# Reshaping a minibinder against a bacterial hemerythrin family protein

The target was a putative hemerythrin family protein from Magnetofaba australis: MWRDEEFSVGVASLDEQHKGLFSAFMNLGQSIENVYDDKALGVMLNLLFIQMEGYVKTHLRYEELLLEKWSFPELEAHKQKHDLLENELAAYKKCLDAAEDEQKKAIAQQISLFMERWLINHIQGDDRAYGPHLRKMGVV

The starting design was a minibinder of 67 residues: QFEEKLEKLRRLGEKNLIAAISYALQLARGADKEGKKEIVKILREIAKKAPKEYRKVIEQAIELIEE

Modelled complex:
Amino acid sequence: MWRDEEFSVGVASLDEQHKGLFSAFMNLGQSIENVYDDKALGVMLNLLFIQMEGYVKTHLRYEELLLEKWSFPELEAHKQKHDLLENELAAYKKCLDAAEDEQKKAIAQQISLFMERWLINHIQGDDRAYGPHLRKMGVV
Amino acid sequence: QFEEKLEKLRRLGEKNLIAAISYALQLARGADKEGKKEIVKILREIAKKAPKEYRKVIEQAIELIEE
């Protein structure tokens, strides 16, 4: 799914983290494919959500710290978009926790689709806005 | 053999927590009461080494197996 010409922001550490996020979002459904009952599915989705949320939070903080270190002019606007994502993830977690077991697979599919769309839009729009700035500062 | 599957579960617990829990839940579906006790014993060992945020979910897996 990752293609450098489509998704690279020109900074290796960020590109590696973006690749990891794509993998985490794709694994949400794949790791549960052979789970045979709805209660086991619920446990697996809780594990996958914890892992996904951990990757997202770590990446967002790293990105913000890097942009702050190199004085990216639109840092606060970028942070606001990160905050909105974290709020949406919290809302999805509440939805997943409240859902009946038979609804959890559909909610997981919605989360996976949401995160993939978010990541693509964020990389190709907002994250690429900082790429030229970071490269000008010598960040590789 | 079931003992070979328990060894696989231990190895997964060292390397890939999510794969380990998935395998444990699948293995427990086919296990008798004694086999489930062995699986739970390994999961408790895994939980002791796991990052804090995963421990509550591992306990949920254990509760499901013990039902």
């Amino acid at each position: 799914m990752w293609r450098d010409e489509e998704f690279s922001v020109g900074v290796a550490s960020l590109d590696e983290q973006h690749k990891g996020l794509f993998s985490a979002f794709m694994n949400l459904g794949q790791s549960i494919e052979n789970v045979y009952d709805d209660k086991a599915l619920g446990v697996m989705l809780n594990l996958l959500f914890i892992q996904m949320e951990g990757y997202v939070k770590t990446h967002l903080r790293y990105e913000e710290l890097l942009l702050e270190k190199w004085s990216f002019p639109e840092l606060e606007a970028h942070k606001q978009k990160h905050d909105l994502l974290e709020n949406e993830l919290a809302a999805y977690k509440k939805c997943l926790d409240a859902a009946e077991d038979e609804q959890k697979k559909a909610i997981a599919q919605q989360i996976s689709l949401f995160m993939e769309r978010w990541l693509i839009n964020h990389i190709q729009g907002d994250d690429r806005a900082y790429g030229p700035h970071l490269r000008k500062m010598g960040v590789v | 053999q079931f003992e070979e599957k328990l060894e696989k579960l231990r190895r997964l617990g060292e390397k890939n927590l999510i794969a380990a829990i998935s395998y444990a839940l699948q293995l427990a579906r086919g296990a008798d009461k004694e086999g489930k006790k062995e699986i739970v014993k390994i999961l408790r060992e895994i939980a002791k080494k796991a990052p804090k945020e995963y421990r509550k979910v591992i306990e949920q897996a254990i509760e499901l197996i013990e039902e």

The site centred on a helical stretch of the target, where the nonpolar A40, V43, M44, L47, L48 and I50 lay among the polar K39, N46 and Q51, beside a loop carrying Y36. From binder helix 2, I18 touched target L47, L48 and Q51, while I21 met target L47, S22 target M44, L25 target A40 and V43, and R29 target Y36. From binder helix 4, E53, Y54, V57, Q60 and L64 followed the target surface from I50 back to K39, which also paired with binder E67.

All structures and binding effects described here came from a predictive model, and none was measured in a laboratory.

## The flanks of the helical patch

The first variant, Y54N+E67Y, was expected to be a far weaker binder than the starting design. Binder Y54 had rested against target L47 and I50, and E67, at the end of the chain, had formed a salt bridge with target K39. The variant could not be placed reliably on the target. Losing either the ring's nonpolar surface or the charge pair may have hurt.

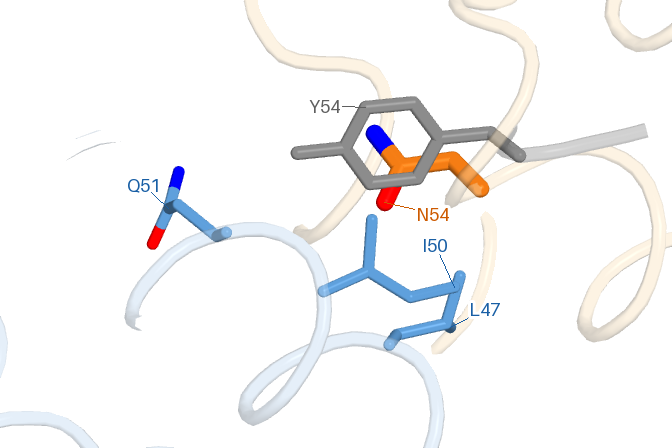
Y54N, overlaid on the earlier pose, with the old side chain in gray, the new one in orange and target L47, I50 and Q51 in blue. In every panel, a dashed line is a polar contact in that particular model; the text follows the consensus of the predictions, so the two can differ.

For Q26L+R29M+E53L, the predicted effect was negative. Binder Q26 had lacked a steady partner, whereas R29 had touched target Y36 and E53 target I50. Nonpolar replacements might seem suited to such neighbours, but no trustworthy arrangement emerged to show what they did.

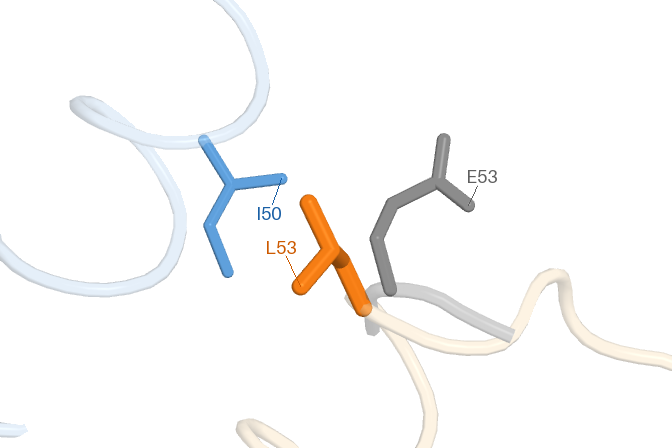
E53L, overlaid on the earlier pose, beside target I50.

Q26H+R29K+V57L was predicted to impair binding severely, so the starting design remained the running best. Two mutations lay in the part of helix 2 near target Y36, and the third enlarged a side chain nestled against target V43, N46 and L47. The binder's placement became uncertain, and no single mutation could be blamed.

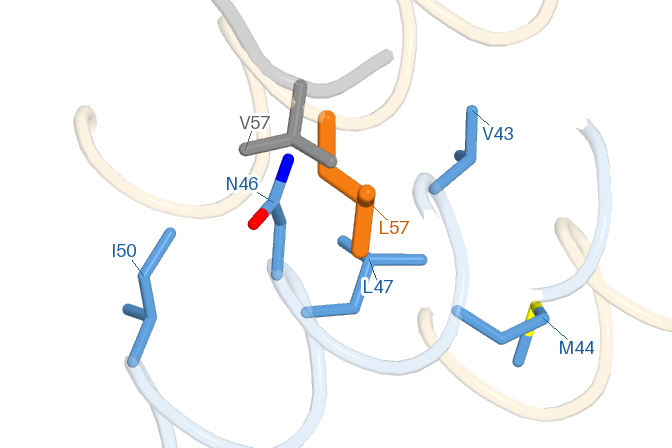
V57L, overlaid on the earlier pose, among target V43, M44, N46, L47 and I50.

## Around target N46, M44 and K39

With V57E alone, predicted affinity was far higher. The glutamate kept the valine's contacts with target N46 and L47, gave up target V43 and added a hydrogen bond to N46. Its methylene groups probably suited the leucine while its carboxylate satisfied the asparagine's amide.

Contacts shifted elsewhere too. Binder S22 gained a hydrogen bond to target Y36, Q26 met target V35, and R29 bonded to that valine's backbone. In exchange, binder L25 left target V43, R29 left target Y36, and Q60 lost its bond to target N46. V57E was carried forward as the running best.

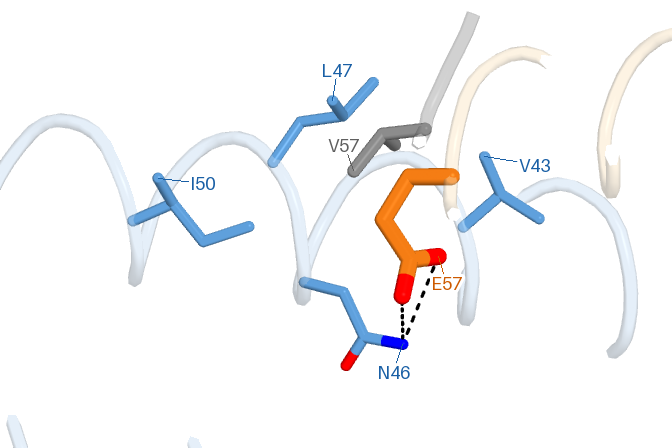
V57E with target V43, N46, L47 and I50.

The modelled interface deteriorated sharply with S22T+E67D. Binder S22 had bonded to target Y36 and touched target M44, while E67 by now only grazed target K39. Threonine's extra methyl group may have crowded the serine's niche, but without a dependable pose the contacts could not explain the result.

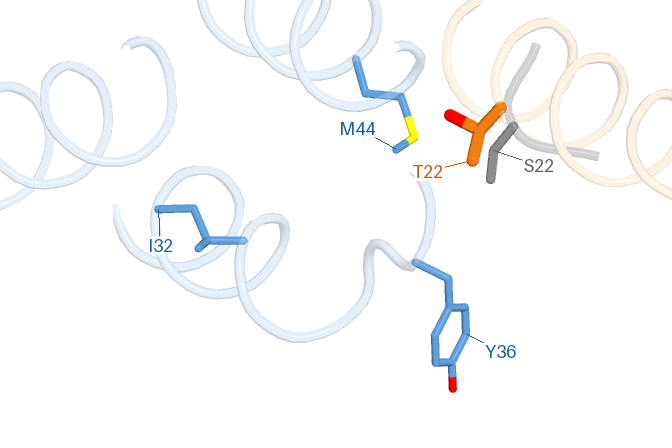
S22T with target I32, Y36 and M44.

S22K+L64V+E67Q gave a lower predicted affinity than the running best. Binder K22 still touched target M44 but lacked the serine's bond to target Y36. The smaller V64 stayed against target K39 and A40, and Q67 found no lasting partner. Binder E63 picked up a salt bridge to target K39, while Q26 lost target V35, so a new charge pair did not guarantee a net gain.

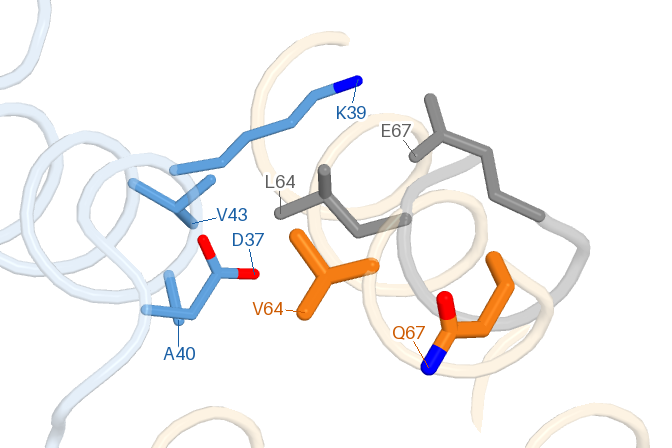
L64V+E67Q with target D37, K39, A40 and V43.

The predicted effect of E57Y was strongly negative. The glutamate had hydrogen-bonded to target N46 and leaned on target L47, whereas the tyrosine variant had no well-defined position on the target. Tyrosine can also form hydrogen bonds, so its bulk, rigidity or lack of charge was the likelier problem.

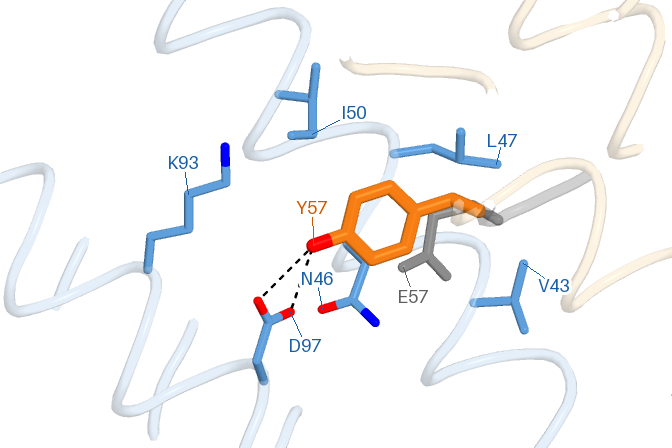
E57Y with target V43, N46, L47, I50, K93 and D97.

Next came S22R+E57L+L64E, which was expected to be a much weaker binder. It removed the groups that had bonded to target Y36 and N46, and put a charge where binder L64 had covered target K39 and A40. The complex was too uncertain to reveal any replacement contacts.

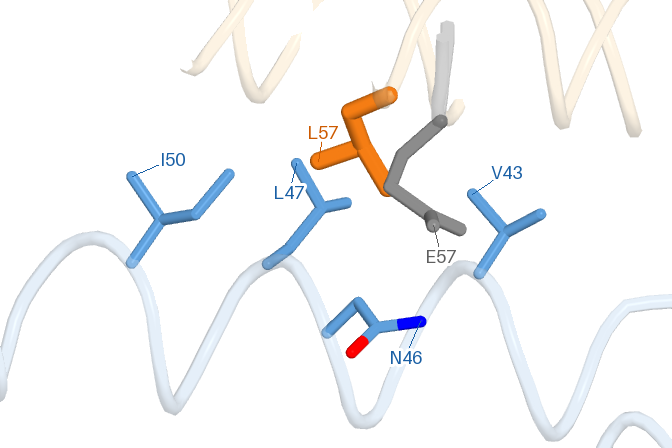
E57L with target V43, N46, L47 and I50.

Predicted affinity was also far lower with I18T+S22K. Binder T18 retained target L47 and L48 but no longer reached Q51, and K22 touched target M44 without bonding to Y36. Binder R29 regained target Y36 as Q26 lost target V35. A small, polar threonine plausibly covered the two leucines less well than isoleucine had.

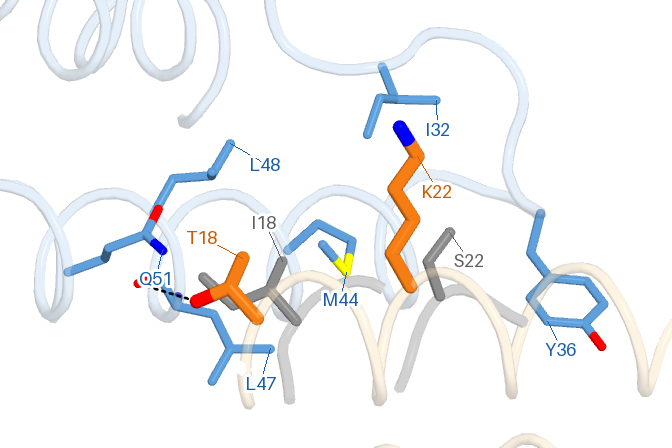
I18T+S22K with target I32, Y36, M44, L47, L48 and Q51.

S22K+L64I left predicted affinity about the same, and the V57E design stayed the running best. Binder K22 again kept target M44 and lost the bond to Y36, I64 preserved the contacts with target K39 and A40, and E67 recovered its salt bridge to that lysine. Since K22 was tolerated here, its companion mutations may have caused much of the loss in the earlier variants containing it.

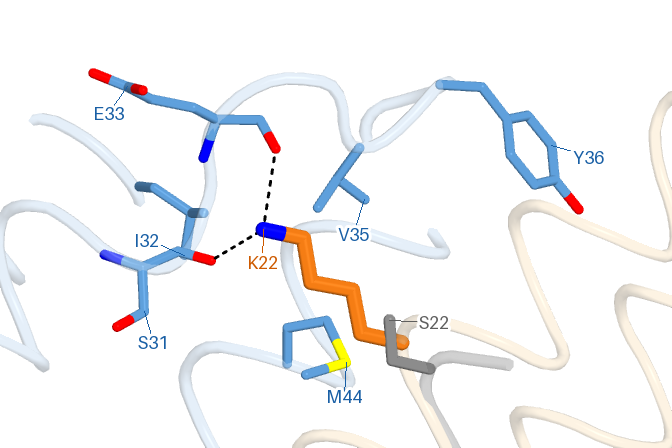
S22K with target S31, I32, E33, V35, Y36 and M44.

## Target V43, L47 and the neighbouring loop

I21V+Q60R was predicted to improve binding. On helix 2, the shorter V21 maintained the isoleucine's contacts with target M44 and L47. On helix 4, Q60 had only brushed target V43, but R60 lay against it and extended to a salt bridge with target D101. Arginine's long stem and charged tip offered a likely explanation, although neither mutation was tested alone. Both entered the running best.

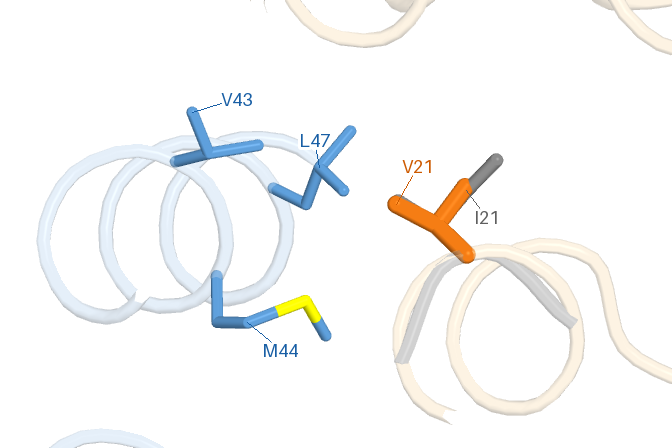
I21V with target V43, M44 and L47.

With S22K+E53K+L64H, the modelled interface improved again. Binder K22 surrendered the serine's bond to target Y36, but this time lay along target I32, V35 and M44 and hydrogen-bonded to the backbone of target E33. Binder H64 kept target K39 and A40 and added a hydrogen bond to target D37, which a leucine side chain could not offer.

Binder K53 touched target I50 just as the glutamate had, while R29 returned to target Y36 and E67 paired with target K39. Closer engagement of the target loop may have driven the gain, and all three mutations joined the running best.

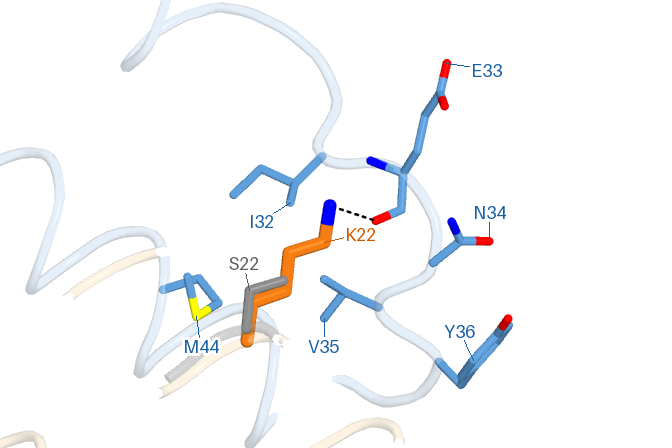
S22K with target I32, E33, N34, V35, Y36 and M44.

Against this design, Q26N+R29M+Y54I was expected to be a weaker binder. Binder Q26 had bonded to the backbone of target N34 and R29 had touched target Y36, but neither replacement held a steady contact. Binder I54 kept target L47 and lost I50. Elsewhere, binder I18 lost target L48, and K22 traded target I32 and its backbone bond for a salt bridge with target E33. The shorter side chains apparently loosened the fit at both loop and helix.

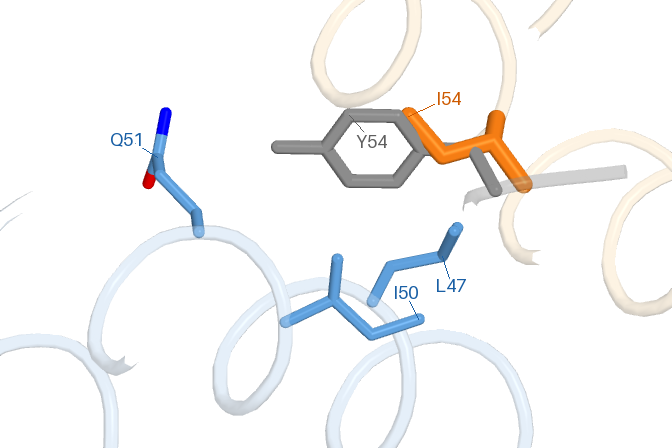
Y54I with target L47, I50 and Q51.

The predicted effect of L25F+R29K+K53P was roughly neutral, so the running best was unchanged. Binder F25 added target Y36 and V43 to the leucine's contacts with A40 and M44, while K29 only skimmed target Y36, where arginine had rested. Binder P53 still met target I50, although proline often disturbs helices.

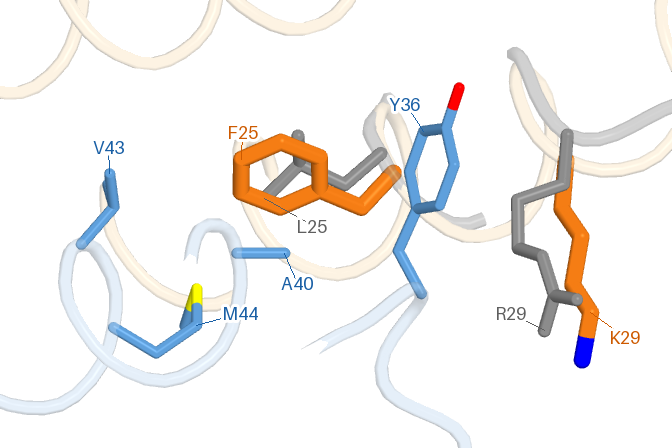
L25F+R29K with target Y36, A40, V43 and M44.

I18V+E57I+R60Q was predicted to impair binding greatly. Binder I57 touched target V43, N46, L47 and I50, but could not make the glutamate's hydrogen bond. Binder Q60 lacked the salt bridge to target D101 and scarcely reached V43 or N46, V18 fell short of target Q51, and K22 lost its bond to the backbone of target E33. Broader nonpolar contact at position 57 seemingly could not offset these combined losses.

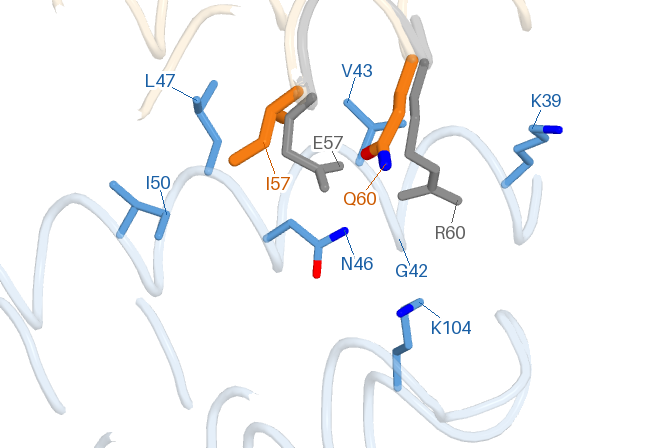
E57I+R60Q with target K39, G42, V43, N46, L47, I50 and K104.

L25F+R29K made little difference to predicted affinity and was not carried forward. Binder F25 again spread from target A40 and M44 onto Y36 and V43, and K29 now preserved the arginine's contact with target Y36. The similar result with and without K53P suggested that the proline had mattered little.

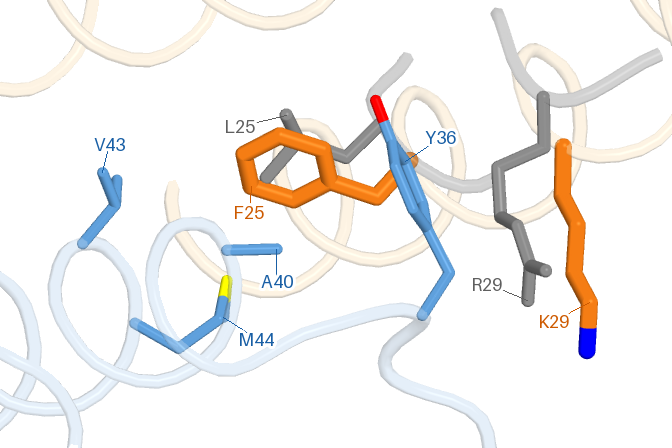
L25F+R29K beside target Y36, A40, V43 and M44.

## The whole interface

The best design overall was I21V+S22K+E53K+V57E+Q60R+L64H. Its interface was modelled with confidence, and its predicted affinity was far higher than that of the starting design.

Its sequence was: QFEEKLEKLRRLGEKNLIAAVKYALQLARGADKEGKKEIVKILREIAKKAPKKYRKEIERAIEHIEE

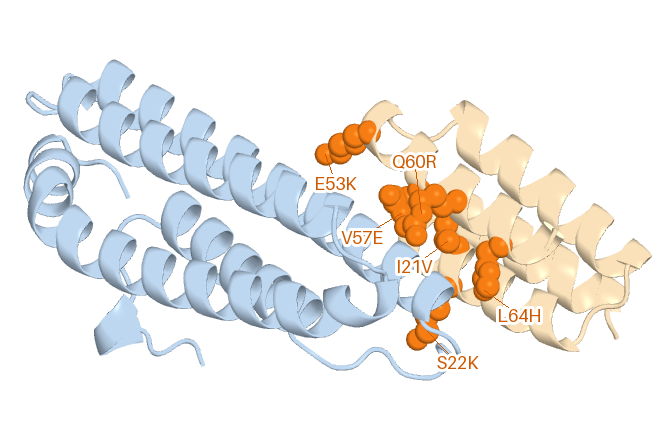
The final complex, with the target in pale blue, the binder in pale orange and side chains that differ from the start as orange spheres.

Against this target, the predictions favored nonpolar cover for the helical patch together with well-placed polar groups. Binder I18, V21, L25 and Y54 supplied that cover over target A40, M44, L47, L48 and I50. The clearest preference, and the only one established by single mutations, was for glutamate at binder position 57, bonded to target N46.

Around that centre, the favored combinations put arginine at binder position 60 to reach target D101, lysine at 22 along the target loop, and histidine at 64 beside target D37. They retained binder Q26 and R29 against the loop and E67 opposite target K39. Position 53 appeared permissive, and position 25 accepted phenylalanine alongside R29K without a predicted gain.

The predictions argued against tyrosine at binder position 57. With less certainty, because these mutations came in groups, they also disfavored leucine or isoleucine there, threonine or arginine at 22, smaller side chains at 18 and 54, and replacing Q26 or E67.